# Fitting a minibinder to calmodulin

The binder covered a hydrophobic hollow in the C-terminal lobe of the calcium sensor calmodulin, a surface lined with methionine, phenylalanine and leucine and rimmed by acidic side chains. The starting design, a 69-residue minibinder, laid its third helix across this hollow, with its first helix alongside. All structures and binding outcomes described here were computed, not measured.

Calmodulin sequence: MADKLTKEQIAEFKEAFSLFDKDGDGTITSKELGTVMRSLGQNPTESQLQDMINEVDADASNSIDFAEFMTLMARNMHDTDSEDEIREAFKVFDKNNDGHISAAELKHVMTNLGEKLSDAEISEMIREADKDGDGMIDYNEFVTMMMAK

Starting binder: PMSERMKRAIDRFASLIIEGASKDEIREAYERVMEEIENADLDEFTPEQRRQLKAVRYWYQFFYWKAMQ

This is the structural model for those sequences.
Amino acid sequence: MADKLTKEQIAEFKEAFSLFDKDGDGTITSKELGTVMRSLGQNPTESQLQDMINEVDADASNSIDFAEFMTLMARNMHDTDSEDEIREAFKVFDKNNDGHISAAELKHVMTNLGEKLSDAEISEMIREADKDGDGMIDYNEFVTMMMAK
Amino acid sequence: PMSERMKRAIDRFASLIIEGASKDEIREAYERVMEEIENADLDEFTPEQRRQLKAVRYWYQFFYWKAMQ
């Protein structure tokens, strides 16, 4: 989990973490988690912060080490993905720029990555996601769901 | 290209979606897919494939959220 971050992100996180690691002991307090995240451009709610603390601080130590911090950031950066990143992900599949993605387009990308899902598998996954049954997923639906909290 | 571990994770997730497996099973399979994508050795991918892999990550999140509704 913690290793889904880029090297540049890890360096950024280490710098921010170090500013709040006042004793130099490799930890920050749970109270400081929100402040560190905000210094990195994140805007967690208090409820989100409590969920993250509960995930890594089962012993109620109120202390978060850097590895735990990286794990939390890796998981929770999904919640703060920008609309631009989501838009670019959609454009990877929407080659004809018609605002829709078909099973064929998804299959093409997966095949280029080396995965050969059957036509039936891809079509059924899209059918489950697209209840109106036109075999396509439109841009607004994708962005709305990915931006939801 | 995708590792064999990543392919197995994706195949498992797709299979569970298609058969209507329990939400616990689907969540476990989803976590494996996300883990394998995040652990991927990017040196094995072209720049275009890296963009595609990032997009695939978002698409499997989308499929997961639709399945959990």
């Amino acid at each position: 989990m913690a290793d889904k971050l880029t090297k540049e992100q890890i360096a950024e996180f280490k710098e921010a973490f170090s500013l709040f690691d006042k004793d130099g002991d490799g930890t920050i307090t749970s109270k400081e988690l929100g402040t560190v995240m905000r210094s990195l451009g994140q805007n967690p709610t208090e409820s989100q912060l409590q969920d993250m603390i509960n995930e890594v601080d089962a012993d109620a130590s109120n202390s978060i080490d850097f590895a735990e911090f990286m794990t939390l950031m890796a998981r929770n950066m999904h919640d703060t993905d920008s609309e631009d990143e989501i838009r670019e992900a959609f454009k990877v599949f929407d080659k004809n720029n018609d605002g829709h993605i078909s099973a064929a387009e998804l299959k093409h990308v997966m095949t280029n990555l080396g995965e050969k899902l059957s036509d039936a598998e891809i079509s059924e996954m899209i059918r489950e996601a697209d209840k109106d049954g036109d075999g396509m997923i439109d841009y607004n639906e994708f962005v709305t769901m990915m931006m939801a909290k | 290209p995708m590792s064999e571990r990543m392919k197995r994770a994706i195949d498992r997730f797709a299979s569970l979606i298609i058969e209507g497996a329990s939400k616990d099973e689907i969540r476990e399979a989803y976590e494996r897919v996300m883990e394998e994508i995040e652990n991927a050795d990017l040196d094995e991918f072209t720049p275009e494939q890296r963009r595609q892999l990032k997009a695939v990550r978002y698409w499997y999140q989308f499929f997961y959220w639709k399945a959990m509704q």

Each round made one or two replacements in the incumbent, the best binder design up to that point.

Round 1. Methionine in place of Trp59, on helix 3, outperformed the starting design by a wide margin in silico and was kept. The tryptophan had touched calmodulin's Phe90, Phe93, Ile101, Ile137 and Phe142, while methionine reached only Phe93, Ile137 and Phe142. A slimmer, flexible side chain may have fitted this pocket more comfortably than a rigid double ring, despite touching less of it.

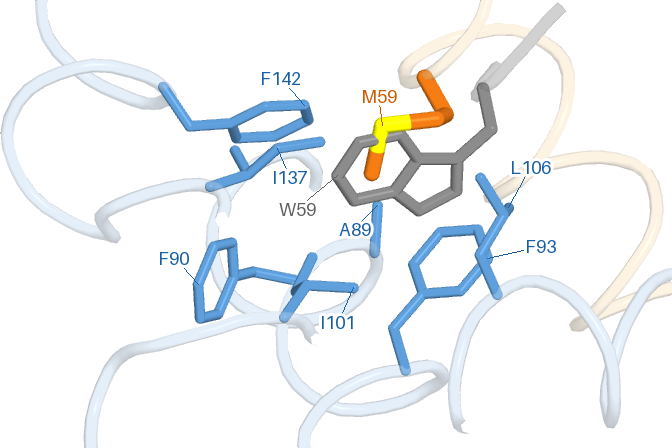
Methionine (orange) in place of Trp59 (gray), with calmodulin residues in blue, including Phe93, Ile137 and Phe142. Throughout, dashed lines are the polar contacts of just the one model drawn; a bond that most other predictions lack is treated as absent in the text.

Round 2. Isoleucine in place of Lys7 (helix 1) and methionine in place of Tyr60 (helix 3) together outperformed the incumbent in silico, and both were carried forward. Lys7 had rested against the target's Glu115, whereas isoleucine only grazed Gly114 and Glu115. Met60 gave up the tyrosine's contacts with target Met110 and Met125. Other binder residues gained packing, including Met59 against calmodulin's Leu106, so the interface may have settled better, but neither replacement could be credited alone.

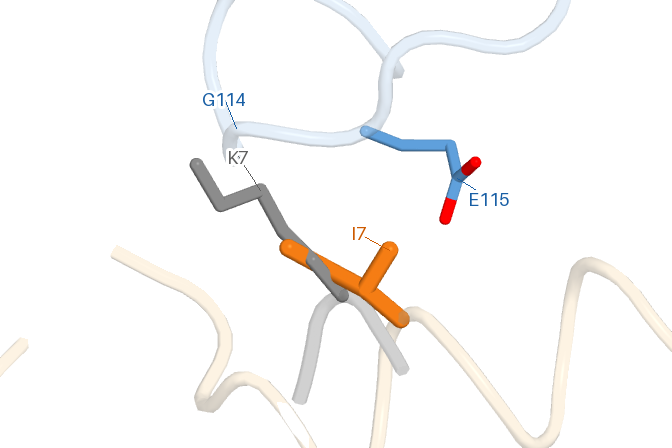
Isoleucine in place of Lys7, beside calmodulin's Gly114 and Glu115.

Round 3. With glutamate in place of Met2, in the opening loop, the design underperformed the incumbent in silico. Methionine had leaned on the target's Leu113, and their backbones had shared a hydrogen bond. Glutamate held neither contact, plausibly because a charged group made a poor partner for leucine.

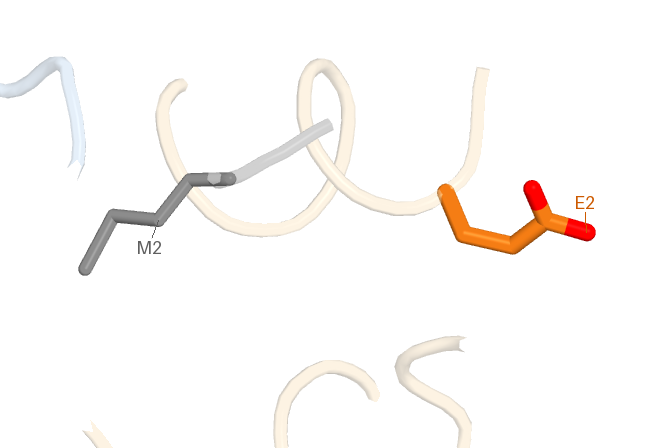
Glutamate in place of Met2, with the old binder overlaid on the new pose and no target residue near enough to draw.

Round 4. Asparagine in place of Ile7 (helix 1), with isoleucine in place of Lys66 (helix 3), underperformed the incumbent badly in silico. Asparagine added a hydrogen bond to the backbone of target Gly114. Ile66 still touched calmodulin's Ala129 but lost the lysine's hydrogen bond to that backbone, its packing against Met145 and its salt bridge to Glu141. Those losses seemed the likelier cause, though the replacements were not tested separately.

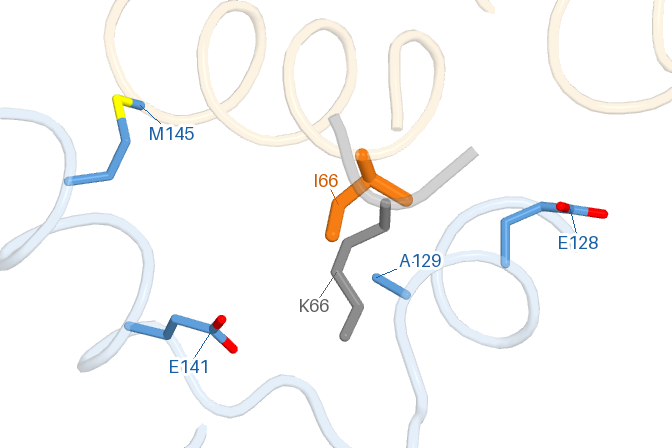
Isoleucine in place of Lys66, near calmodulin's Ala129, Glu141 and Met145.

Round 5. Isoleucine in place of Asp11, on helix 1, greatly underperformed the incumbent in silico. The aspartate had sat near the like charge of target Glu115, and isoleucine traded that for contact with target Leu117, which looked favorable on paper. Farther away, binder Met59 and Phe62 lost touch with calmodulin's Leu106 and Met146, respectively, but the local contacts did not explain the drop.

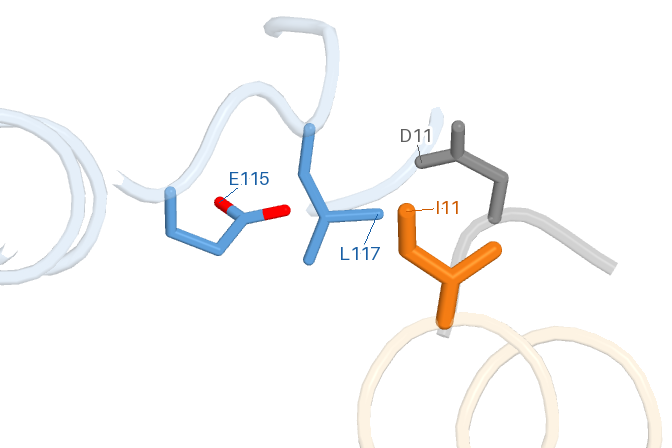
Isoleucine in place of Asp11, beside calmodulin's Glu115 and Leu117.

Round 6. Leucine in place of Trp65, late in helix 3, outperformed the incumbent in silico and was adopted. Both side chains lay against the target's Met145 and Lys149. The smaller one may have let the helix seat differently, since binder Tyr58 gained packing against calmodulin's Glu85 and Met146 while binder Phe62 let go of Met146.

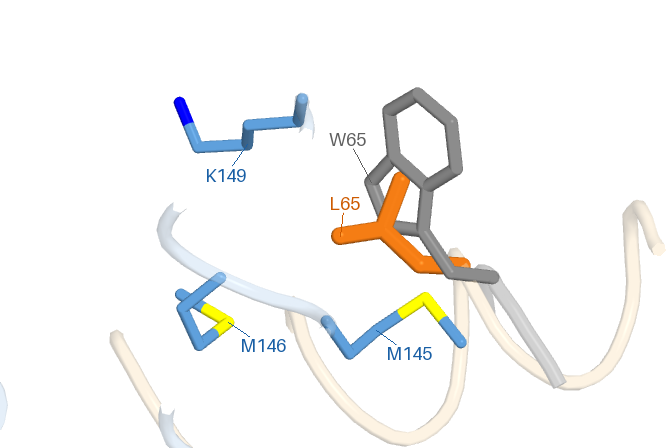
Leucine in place of Trp65, with calmodulin's Met145, Met146 and Lys149.

Round 7. Given valine in place of Asp11, on helix 1, the binder underperformed the incumbent by a large margin in silico. Like isoleucine, valine removed the negative charge near target Glu115 and touched Leu117. Both residues branch close to the backbone, which helices tend to disfavor, and both are nonpolar, so either property could have been responsible.

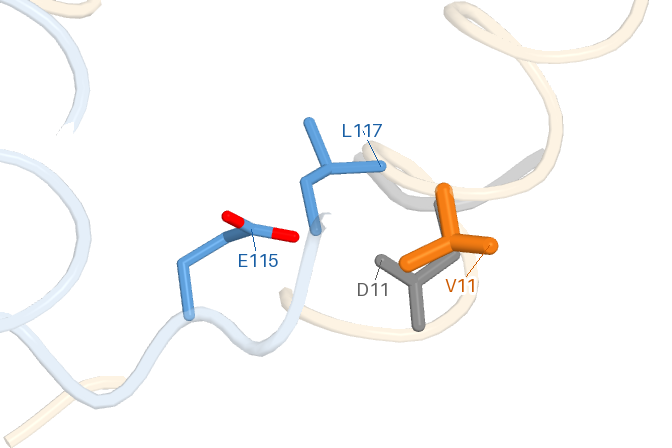
Valine in place of Asp11, beside calmodulin's Glu115 and Leu117.

Round 8. Methionine in place of Ile10 (helix 1) and arginine in place of Ala55 (helix 3) heavily underperformed the incumbent in silico. Methionine only brushed the target's Met110 and Glu115, where isoleucine had packed. Arginine kept the alanine's target neighbors, Ala89, Val92 and Phe93, but brought bulk and charge to that nonpolar patch. Either replacement could have done the damage.

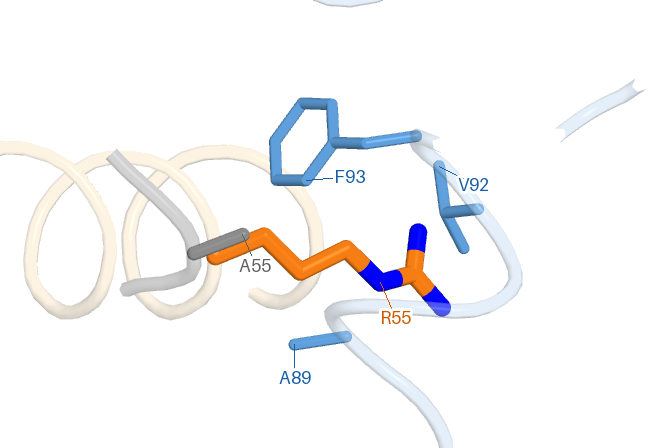
Arginine in place of Ala55, with calmodulin's Ala89, Val92 and Phe93.

Round 9. In silico, isoleucine in place of Gln52, on helix 3, underperformed the incumbent. Glutamine had reached the target's Val109 and Leu113, while the shorter, branched isoleucine reached only Leu113. The disturbance appeared to spread, as binder Gln49 lost its hydrogen bond to target Asn112 and binder Val56 parted from target Phe93 and Leu113.

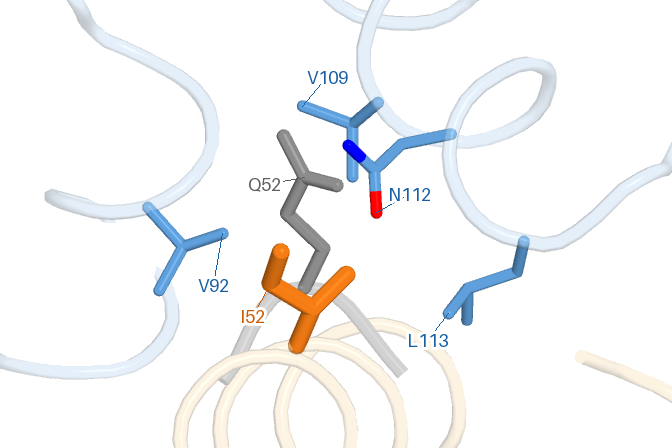
Isoleucine in place of Gln52, near calmodulin's Val109, Asn112 and Leu113.

Round 10. Lysine in place of Glu38 (helix 2) and glutamate in place of Gln69 (the C-terminus) roughly matched the incumbent in silico and were not kept. Neither residue at position 38 made lasting contact with calmodulin, and both at position 69 touched its Met145, so the charges changed without evidently altering the interface.

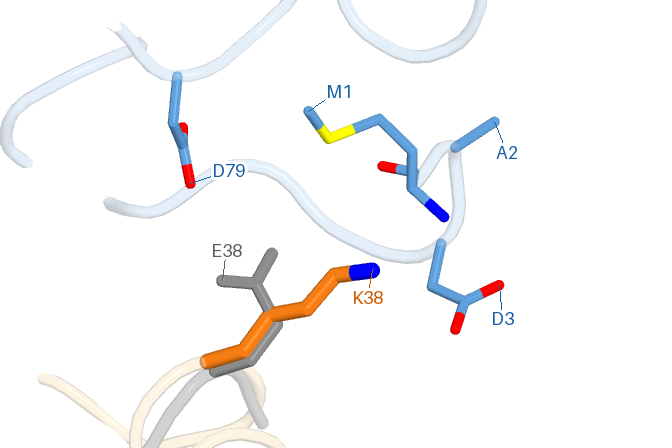
Lysine in place of Glu38, with calmodulin's Met1, Ala2, Asp3 and Asp79.

Round 11. Glycine in place of Met6, on helix 1, ran about level with the incumbent in silico and did not displace it. Neither residue engaged the target consistently, which probably explained why the side chain was dispensable.

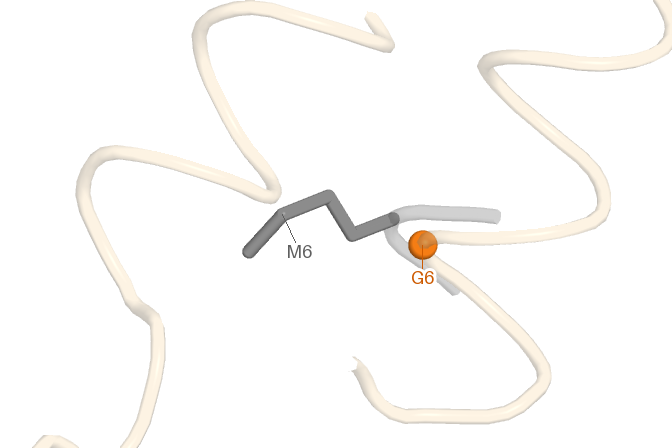
Glycine in place of Met6, with no target residue close enough to show.

Round 12. Glutamine in place of Phe45, in the loop before helix 3, and tyrosine in place of Met59, on that helix, severely underperformed the incumbent in silico. Phe45 had covered the target's Leu113, and Met59 had nestled among its Phe93, Ile137 and Phe142. The new complex could not be modelled reliably, leaving its contacts unknown. Polar groups at either hydrophobic site might have been costly.

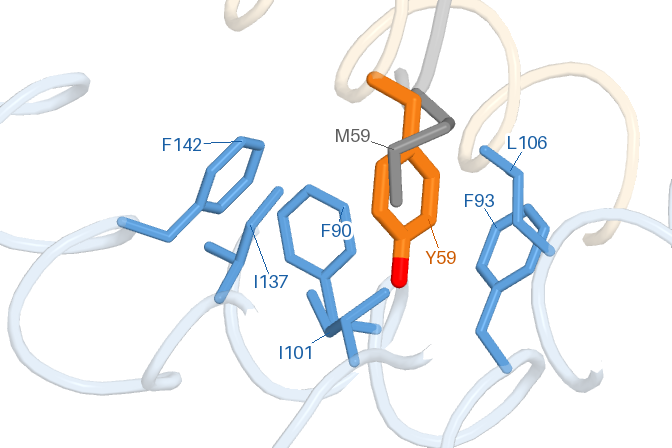
Tyrosine in place of Met59, with calmodulin residues including Phe93, Ile137 and Phe142.

Round 13. Methionine in place of Gln61, on helix 3, came out about even in silico, so the incumbent stood. It retained the glutamine's contact with target Met146 and dropped the one with Lys149, suggesting that this position did not need an amide.

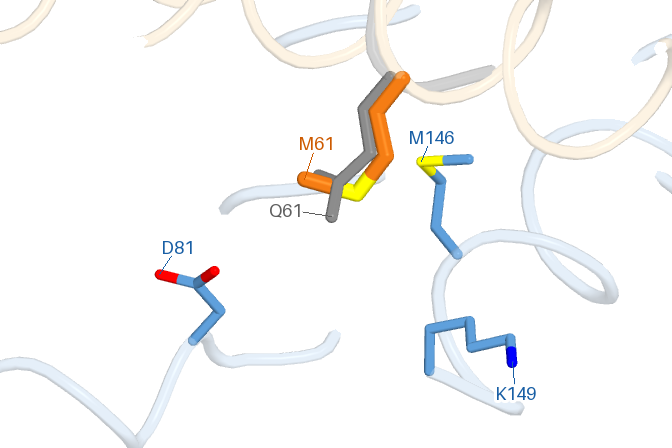
Methionine in place of Gln61, near calmodulin's Asp81, Met146 and Lys149.

Round 14. The pairing of lysine in place of Ile18 (helix 1) with arginine in place of Gln61 (helix 3) underperformed the incumbent in silico. Arginine formed a salt bridge with target Asp81 but left Lys149. Isoleucine had spanned calmodulin's Glu121, Glu124 and Met125, and lysine touched only Glu124. Lost packing may have outweighed the added attraction to an acidic target.

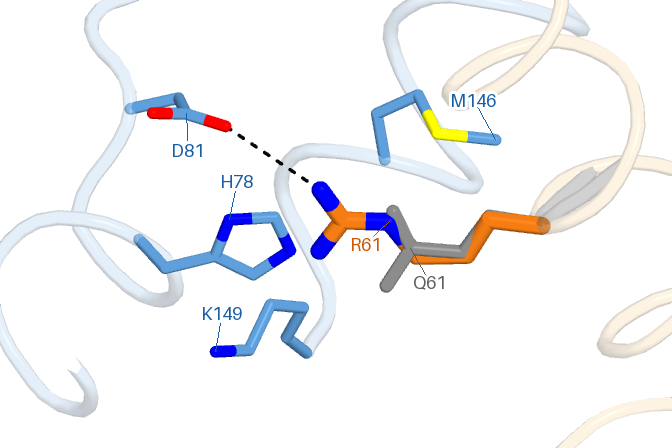
Arginine in place of Gln61, near calmodulin's His78, Asp81, Met146 and Lys149.

Round 15. Tyrosine in place of Ile7, on helix 1, underperformed the incumbent in silico. It lay against target Glu115, which isoleucine had only skimmed. Lysine and asparagine had also made that contact in less favored designs, so it apparently offered little, though why tyrosine did worse remained unclear.

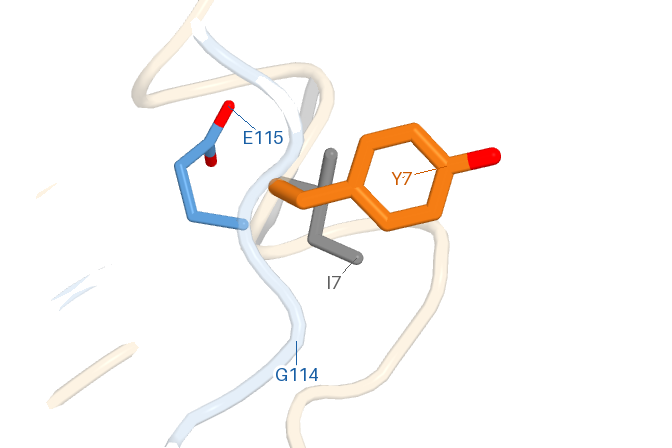
Tyrosine in place of Ile7, beside calmodulin's Gly114 and Glu115.

Round 16. With asparagine in place of Phe62, on helix 3, the binder underperformed the incumbent in silico. The ring had contacted calmodulin's Ile137, Glu141, Phe142 and Met145, and asparagine retained only Phe142. The small polar side chain probably left this largely hydrophobic site underfilled.

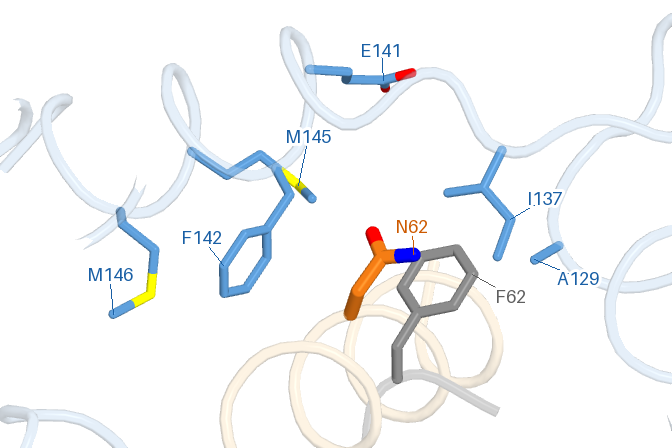
Asparagine in place of Phe62, near calmodulin's Ile137, Glu141, Phe142 and Met145.

The best design overall was the incumbent from round 6, with isoleucine in place of Lys7, methionine in place of both Trp59 and Tyr60, and leucine in place of Trp65. It far outperformed the starting design in silico, and its interface was predicted with confidence.

Final binder: PMSERMIRAIDRFASLIIEGASKDEIREAYERVMEEIENADLDEFTPEQRRQLKAVRYMMQFFYLKAMQ

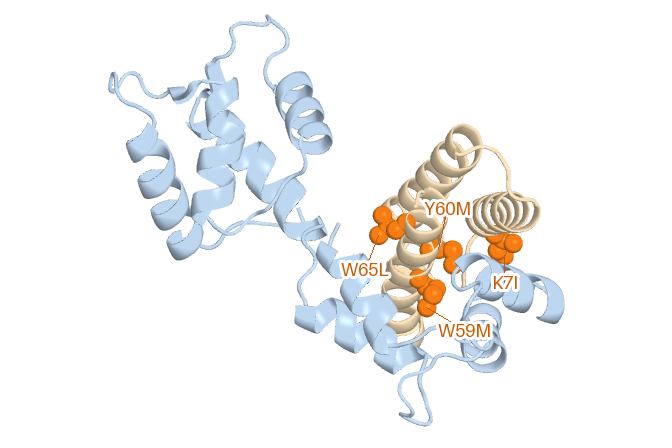
The final complex, with calmodulin pale blue, the binder pale orange and the side chains that differ from the start as orange spheres.

For this calmodulin surface, the predictions favored a hydrophobic face on helix 3, where fit seemed to matter more than bulk. That meant a flexible methionine at binder position 59 and leucine at 65, both preferred to tryptophan, and a phenylalanine retained at 62. The binder's Ala55, Val56, Tyr58 and Phe63 completed that face, though none was varied alone. Around it, the favored design kept Met2, Phe45 and Gln52 against target Leu113, Ile10 and Ile18 against target methionines, and Lys66 paired with target Glu141.

The predictions argued against isoleucine or valine at binder position 11, glutamate at 2, tyrosine at 7, isoleucine at 52 and asparagine at 62. More tentatively, because the evidence came from paired replacements, they also discouraged removing the lysine at 66 or putting charged or polar groups at positions 18, 45, 55 and 59.